Editing a nanobody against a Bacillales acetyltransferase

The surface this nanobody covers is made mostly of β-strands, with exposed aromatic and aliphatic side chains lying among charged ones. It belongs to a putative ribosomal protein N-acetyltransferase from Bacillales.

Target sequence: MQKFAAGNGFEAGIWHRGQLAGVIGIHYIDRVNRKTSIGYWLGESFQGMGLMTKACKACIDYLLVEQGMNRVEIRCAVENQRSRAIPERLGFTNEGTIRDAEWLYDHFVDHVVYGMLAREWKKCE

Starting nanobody: EVQLLESGGGEVQPGGSLRLSCAASGFTFSGSAMHWYRQAPGKQREWVSTIWVSGNTYYAESVKGRFTISRDNAKNTLYLQMSSLRAEDTAVYYCARLTSGPIMHLVWGQGTLVTVKP

In silico complex, binder last:
Amino acid sequence: MQKFAAGNGFEAGIWHRGQLAGVIGIHYIDRVNRKTSIGYWLGESFQGMGLMTKACKACIDYLLVEQGMNRVEIRCAVENQRSRAIPERLGFTNEGTIRDAEWLYDHFVDHVVYGMLAREWKKCE
Amino acid sequence: EVQLLESGGGEVQPGGSLRLSCAASGFTFSGSAMHWYRQAPGKQREWVSTIWVSGNTYYAESVKGRFTISRDNAKNTLYLQMSSLRAEDTAVYYCARLTSGPIMHLVWGQGTLVTVKP
């Protein structure tokens, strides 16, 4: 059984059988340019179950359809194949790589940028 | 720099109580959801409890009714009150937070050992 619980305004929990499986959040909402960005984390034990894909789809529906945003961005570490599979599965466009985008502990990490436009999302309905 | 420093672990008999603390720094504590995880010997780290910014609390089924998560935002401190402890509660307990930024990462401290003796 899966359900979502509200977090600290920009974060929500993803629950599976009474366990916190992951978190999904909205990093920012830019209403002038009608763009936004989401991020997520899924615990190792909950990988491969479709939980995050379902959560992302619901969040993107809310942002693009209900809230009138034009663009949703997802960033992933280039080497994190599991994180990247989610926007790829949802039909996001790979818009390129930002080199040395994040200092993580003791090294730099490249970020791949995925974008989805409202007109692209609504077409798939 | 984000730091999470757990304390309060120790040895306790079954049925006993302990209170764990986590001193937090390097981020806006009051604006962050906070979590406790634990790792028993030879097992994967597992979620124990969460307290959201709203104050809403959630618990793993195995600890419901026995553990209470709380926070003191004035002291930047997270707590876990554990009672009715059992042998299966023996683990290293970790305070945890998801980082903010374009990619979320789960961060936790060094942990504090809780041993429930037979």

All structures here are models, and the binding effects estimated from them have not been tested by experiment. Numbering runs sequentially along each chain, without an antibody scheme.

At the start, the binder's framework Trp47 and CDR2 cover the patch around target Gly13, Trp15 and Leu20. CDR3 supplies most other contacts, reaching from target Trp41 past His27 to Arg75 and Glu102. Each variant is made from, and compared with, the current lead, initially the starting nanobody.

The first edit, Trp52→Tyr, replaces a CDR2 ring that lies against target Gly13. Predicted binding is much weaker. The tyrosine touches target Ala5 instead. Glycine leaves the strand's backbone exposed, and a broad indole probably covers that flat spot better.

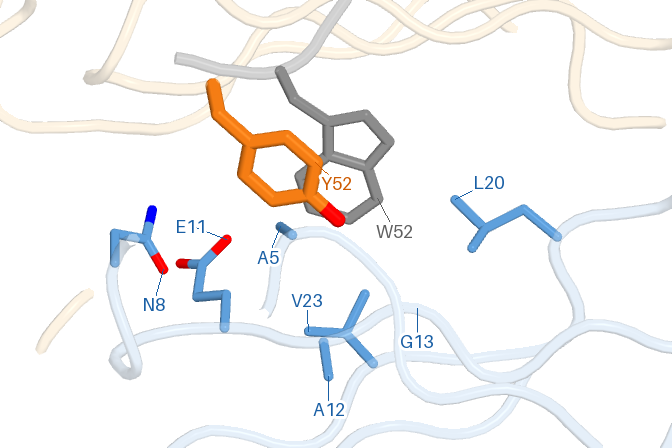
Trp52→Tyr near target Ala5 and Gly13, with the old side chain gray, the new one orange and target residues blue. In every panel, a dashed line is a polar contact in that particular model; the text follows the consensus of the predictions, so the two can differ.

The next variant combines Ser32→Lys and Ala33→Ser in CDR1 with Gly101→Tyr and Ile103→Trp in CDR3. Ser32 has no lasting contact, Ala33 grazes target Glu11, the Gly101 backbone hydrogen-bonds to target His27, and Ile103 nestles among target Arg75, Cys76, Ala77 and His111. The result is a predicted loss. The binder shifts, Tyr101 leans on His27, Trp103 finds no steady partner, and hydrogen bonds from binder Pro102 and His105 disappear. Tryptophan may be too large for its site, though no edit is isolated here.

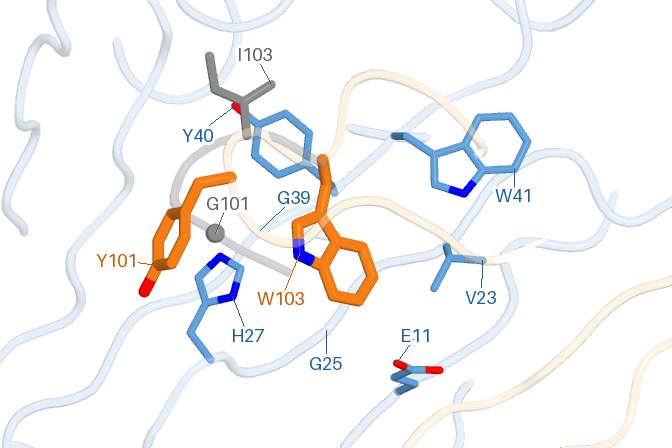
Ile103→Trp and Gly101→Tyr near target His27 and Tyr40, with the old binder laid onto the new pose.

Val53→Tyr and Tyr58→Val in CDR2 come with Pro102→Gln and Met104→Ile in CDR3. Val53 brushes target Asn8, and Tyr58 rests on target Trp15. Pro102 meets target His27, Arg75 and His111, while Met104 lies over target Glu11, His27, Gly39 and Tyr40. This variant is predicted to bind far more weakly. It cannot be placed reliably on the target, perhaps because several supporting contacts change together.

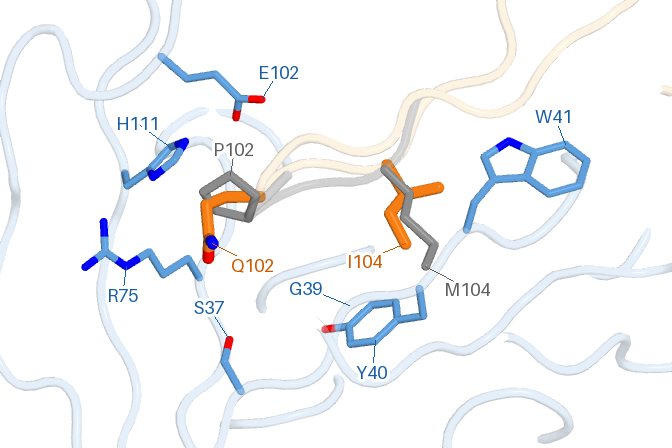
Met104→Ile and Pro102→Gln with target Gly39, Tyr40 and Arg75.

His105→Arg changes a CDR3 residue that hydrogen-bonds to target Glu102 and touches target Leu104. Predicted binding is stronger, and this variant becomes the current lead. Arginine keeps the Leu104 contact and forms a salt bridge with Glu102. Pairing a full positive charge with the carboxylate likely outweighs the accompanying loss of the binder's Gly101 hydrogen bond.

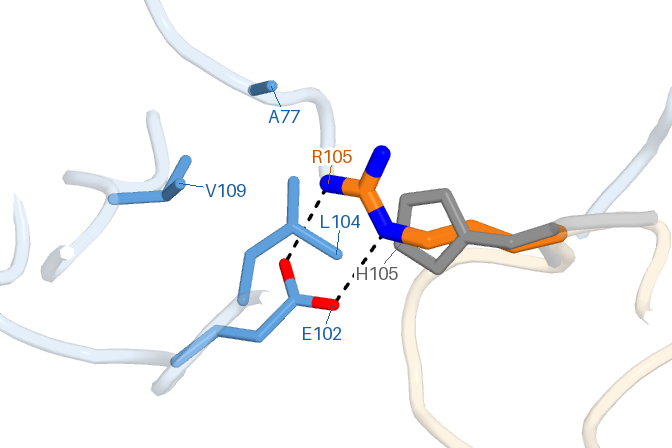
His105→Arg beside target Glu102 and Leu104.

With Arg105 carried forward, Ser100→Phe enlarges a CDR3 residue that only skims target His27. The variant is predicted to bind more weakly. The ring settles on target Glu11, which binder Met104 no longer touches. A nonpolar ring beside a carboxylate may be a poor exchange.

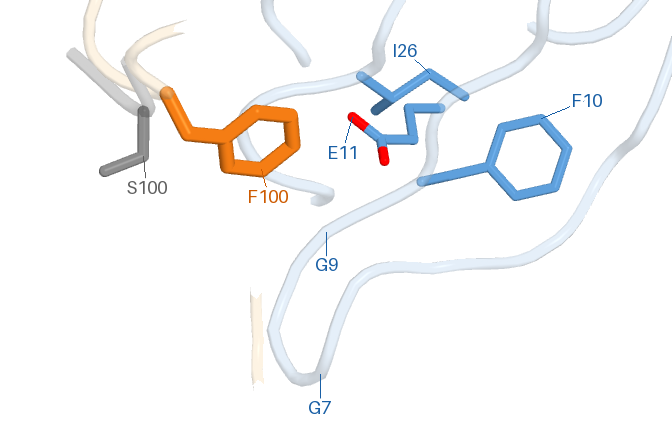
Ser100→Phe near target Phe10 and Glu11.

Ala33→Lys puts a long, charged side chain where CDR1 lightly touches target Glu11. A large predicted loss follows. Yet the lysine lies against Glu11 and forms a salt bridge with it, and binder Trp52 and Met104 gain contacts too. These contacts do not explain the loss, a reminder that a modelled salt bridge need not help.

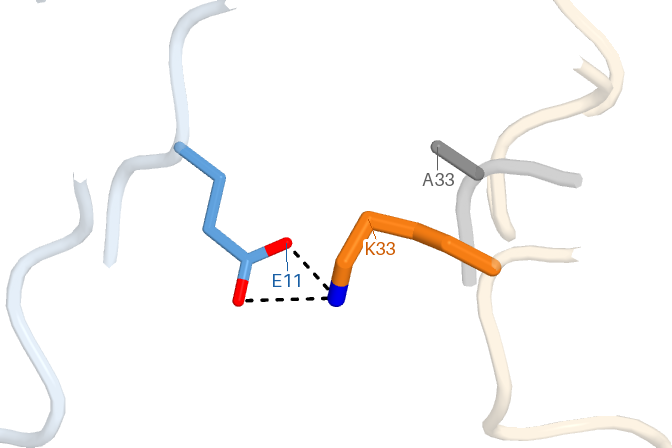
Ala33→Lys beside target Glu11.

Ile103→Tyr alters the CDR3 side chain seated among target Arg75, Cys76, Ala77 and His111. Predicted binding is far weaker. No dependable bound arrangement emerges, suggesting that this site cannot accommodate a long, rigid aromatic group.

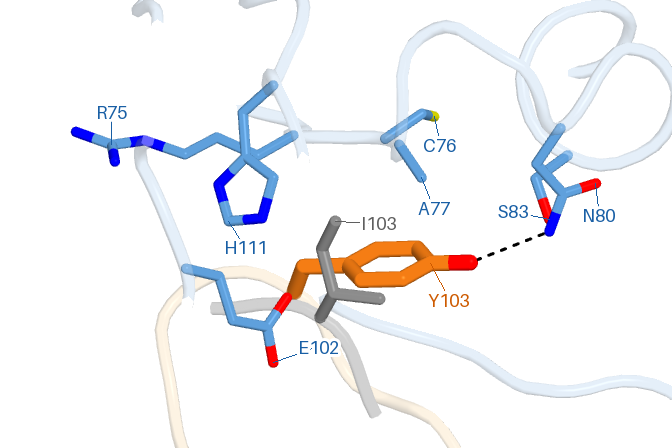
Ile103→Tyr with target Arg75, Cys76, Ala77 and His111.

Trp52→Arg in CDR2 is combined with Leu98→Trp, Ser100→Trp and Arg105→Val in CDR3. Trp52 covers target Gly13, Leu98 touches target Val23 and Trp41, Ser100 grazes target His27, and Arg105 engages target Glu102 and Leu104. The predicted loss is large. The binder's placement is uncertain, so new contacts cannot be read. Removing the indole and the salt bridge while adding bulk to CDR3 could all contribute.

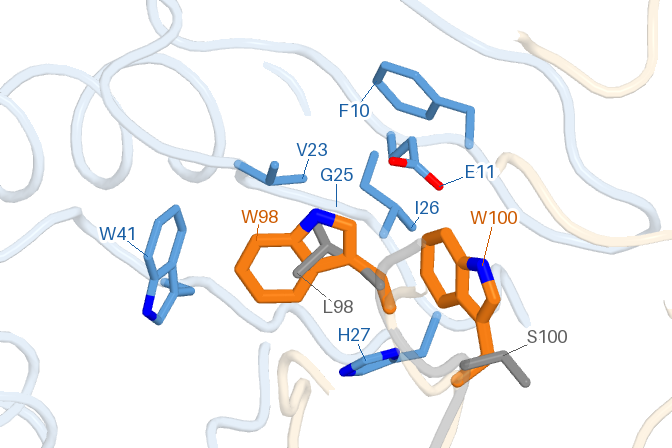
Ser100→Trp and Leu98→Trp with target Val23, His27 and Trp41.

Met104→Leu swaps a CDR3 side chain that, in the current lead, lies across target Glu11, Gly39 and Tyr40. The variant is predicted to bind much more weakly. Leucine retains Gly39 and Tyr40 and trades Glu11 for target His27, while the binder's Gly101 hydrogen bond returns. The contacts offer no clear cause, but flexible, unbranched methionine may follow this surface more closely.

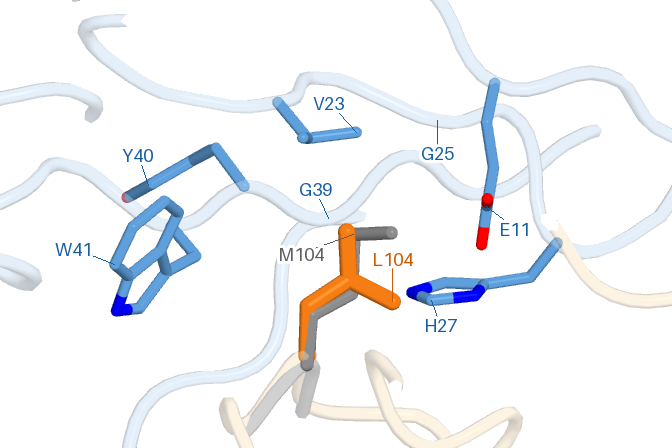
Met104→Leu among target Glu11, His27, Gly39 and Tyr40.

Pro102→Asn replaces a CDR3 residue that rests on target Arg75 and hydrogen-bonds through its backbone to target His27. Predicted binding is much weaker. Asparagine preserves both interactions, and binder Gly101 and Met104 even gain contacts, so the cause is not evident there. Proline's ring may supply rigidity or packing surface that a small polar side chain lacks.

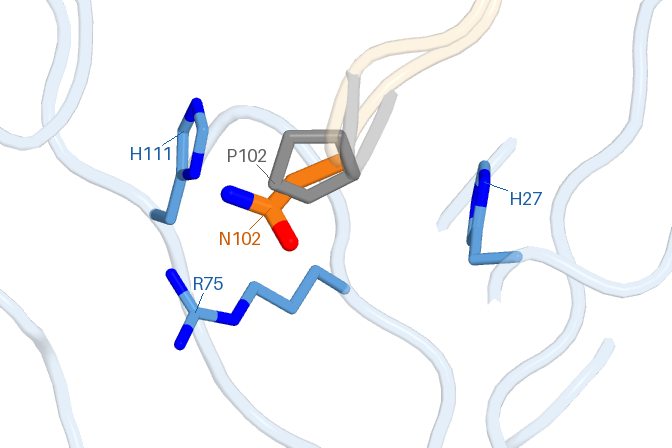
Pro102→Asn with target His27, Arg75 and His111.

Arg105→Gly removes the CDR3 side chain that pairs with target Glu102 and lies along target Leu104. This brings a large predicted loss. The model no longer settles on a trustworthy complex. Glycine offers neither charge nor packing, and probably loosens the loop as well.

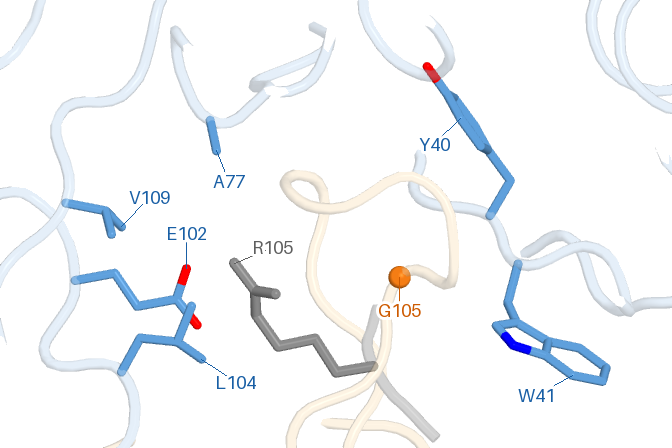
Arg105→Gly near target Glu102 and Leu104.

Pro102→Val, Ile103→Arg, Arg105→Ser and Leu106→Phe all fall in CDR3. On the target, the original residues meet His27 and Arg75, the site around Cys76, Glu102 and Leu104, and Trp41, respectively. Predicted binding is far weaker. With no reliable placement, the cause stays open, though losing Arg105 and bringing a positive charge toward target Arg75 are both plausible.

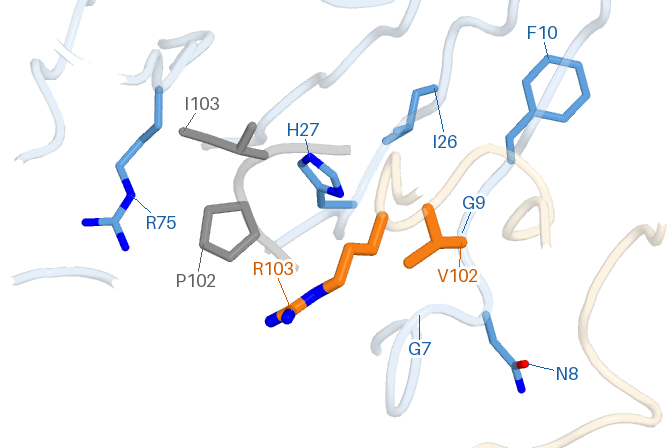
Pro102→Val and Ile103→Arg with target His27 and Arg75, the variant laid onto the earlier design's pose.

Pro102→His puts an imidazole at the CDR3 position touching target His27 and Arg75. The variant is predicted to bind more weakly. Histidine keeps the backbone hydrogen bond and the Arg75 contact, while binder Met104 parts from target Glu11. The loss is milder than with asparagine, possibly because a ring packs better here.

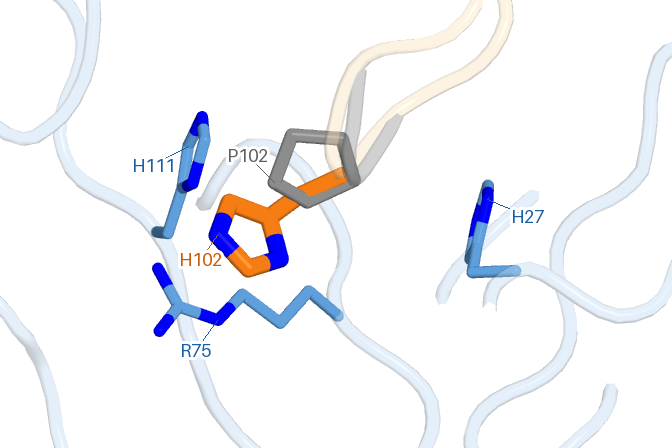
Pro102→His beside target His27, Arg75 and His111.

Ile103→Met substitutes an unbranched chain for the branched one amid target Arg75, Cys76, Ala77 and His111. The outcome is a predicted loss. Methionine loses Arg75 while keeping the rest, which suggests that a compact, branched shape matters here beyond hydrophobicity alone.

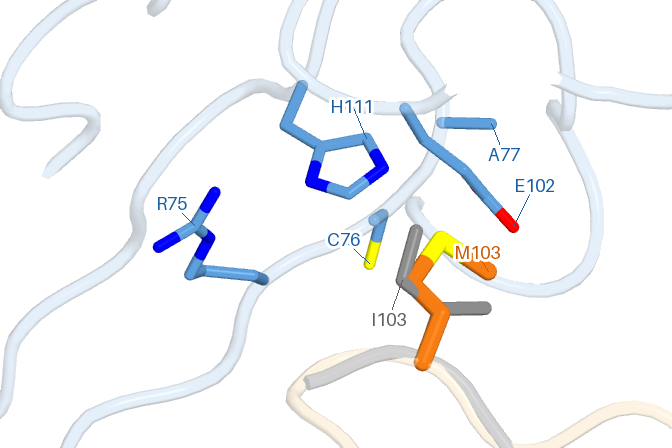
Ile103→Met among target Arg75, Cys76, Ala77 and His111.

Tyr58→Trp enlarges the CDR2 ring resting on target Trp15. Predicted binding is much weaker. The indole keeps Trp15 and also reaches target Gly13 and Leu20, so lost contact is not the explanation. It may crowd a patch already occupied by binder Trp47 and Trp52.

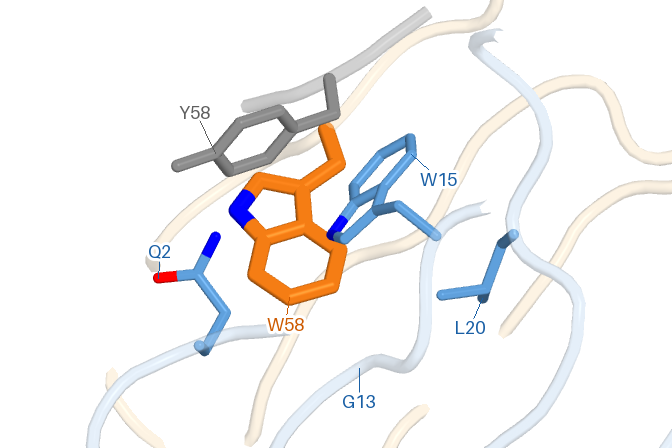
Tyr58→Trp with target Gly13, Trp15 and Leu20.

Tyr58→His in CDR2 accompanies Leu98→Val, Pro102→Trp and Ile103→Asn in CDR3. Beforehand, Tyr58 touches target Trp15, Leu98 meets target Val23 and Trp41, Pro102 engages target His27 and Arg75, and Ile103 fills the site around target Cys76. The variant is predicted to bind more tightly and becomes the current lead, with all four edits kept. His58 and Val98 retain their predecessors' partners. Trp102 lacks the backbone hydrogen bond but spreads over target His27, Tyr28, Ser37, Arg75 and His111, whereas Asn103 merely brushes target Asn80, Glu102 and Leu104. Elsewhere in the binder, Trp52 gains target Ala12, Met104 loses target Glu11, and the Arg105 salt bridge opens. The broad packing of Trp102 may pay for these losses, but its contribution cannot be separated from those of the other edits.

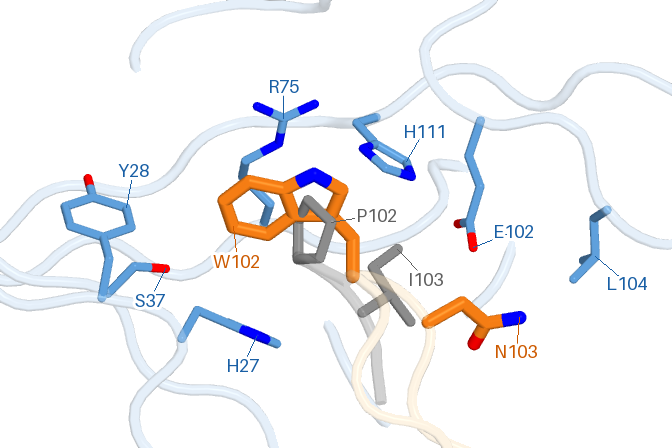
Pro102→Trp and Ile103→Asn with target His27, Tyr28, Arg75 and His111.

Asn103→Val makes that CDR3 position nonpolar, replacing an amide in only glancing contact with target Asn80, Glu102 and Leu104. The result is a predicted gain, and this variant becomes the current lead. Valine tucks against target Arg75, Cys76 and His111. The Arg105 salt bridge returns, and binder Trp102 gains the backbone hydrogen bond to target His27 while giving up Ser37 and His111. Binder Trp52 also releases target Ala12. A small, branched hydrophobic residue probably reseats the loop and aligns its neighbors.

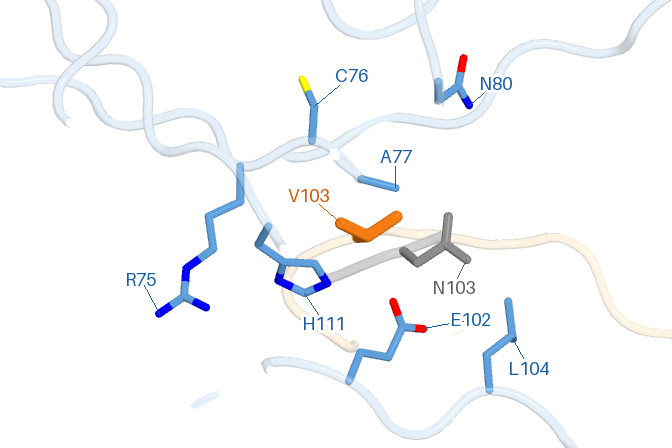
Asn103→Val among target Arg75, Cys76 and His111.

This last variant is the best overall, and its predicted binding is much stronger than that of the starting nanobody. It carries Tyr58→His, Leu98→Val, Pro102→Trp, Ile103→Val and His105→Arg, and its interface is modelled with confidence.

Final nanobody: EVQLLESGGGEVQPGGSLRLSCAASGFTFSGSAMHWYRQAPGKQREWVSTIWVSGNTHYAESVKGRFTISRDNAKNTLYLQMSSLRAEDTAVYYCARVTSGWVMRLVWGQGTLVTVKP

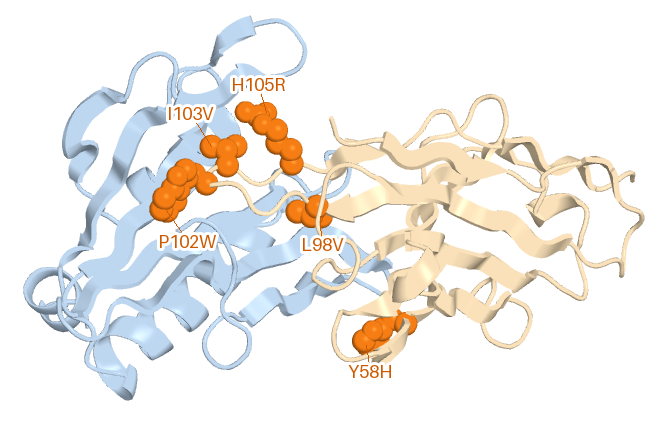
The whole final complex, with the target pale blue, the binder pale orange and side chains that differ from the start as orange spheres.

Against this target, the predictions favor an interface carried by binder positions 102 to 105. Single edits support a compact, branched hydrophobic residue at 103 against target Arg75, Cys76 and His111, methionine over leucine at 104 across target Gly39 and Tyr40, and arginine at 105 beside target Glu102 and Leu104. At 102, tryptophan covers target His27, Tyr28 and Arg75, although it was only introduced in combination.

Around this core, the favored design holds target Trp41 with binder Val98 and Leu106, covers target Gly13 with Trp52, and meets target Trp15 with Trp47 and a modest ring at 58. The predictions disfavor bulky or polar side chains at binder position 103, asparagine or histidine at 102, glycine at 105, tyrosine at 52 and tryptophan at 58. They also disfavor reaching for target Glu11 with lysine at 33 or phenylalanine at 100, even though each adds a contact.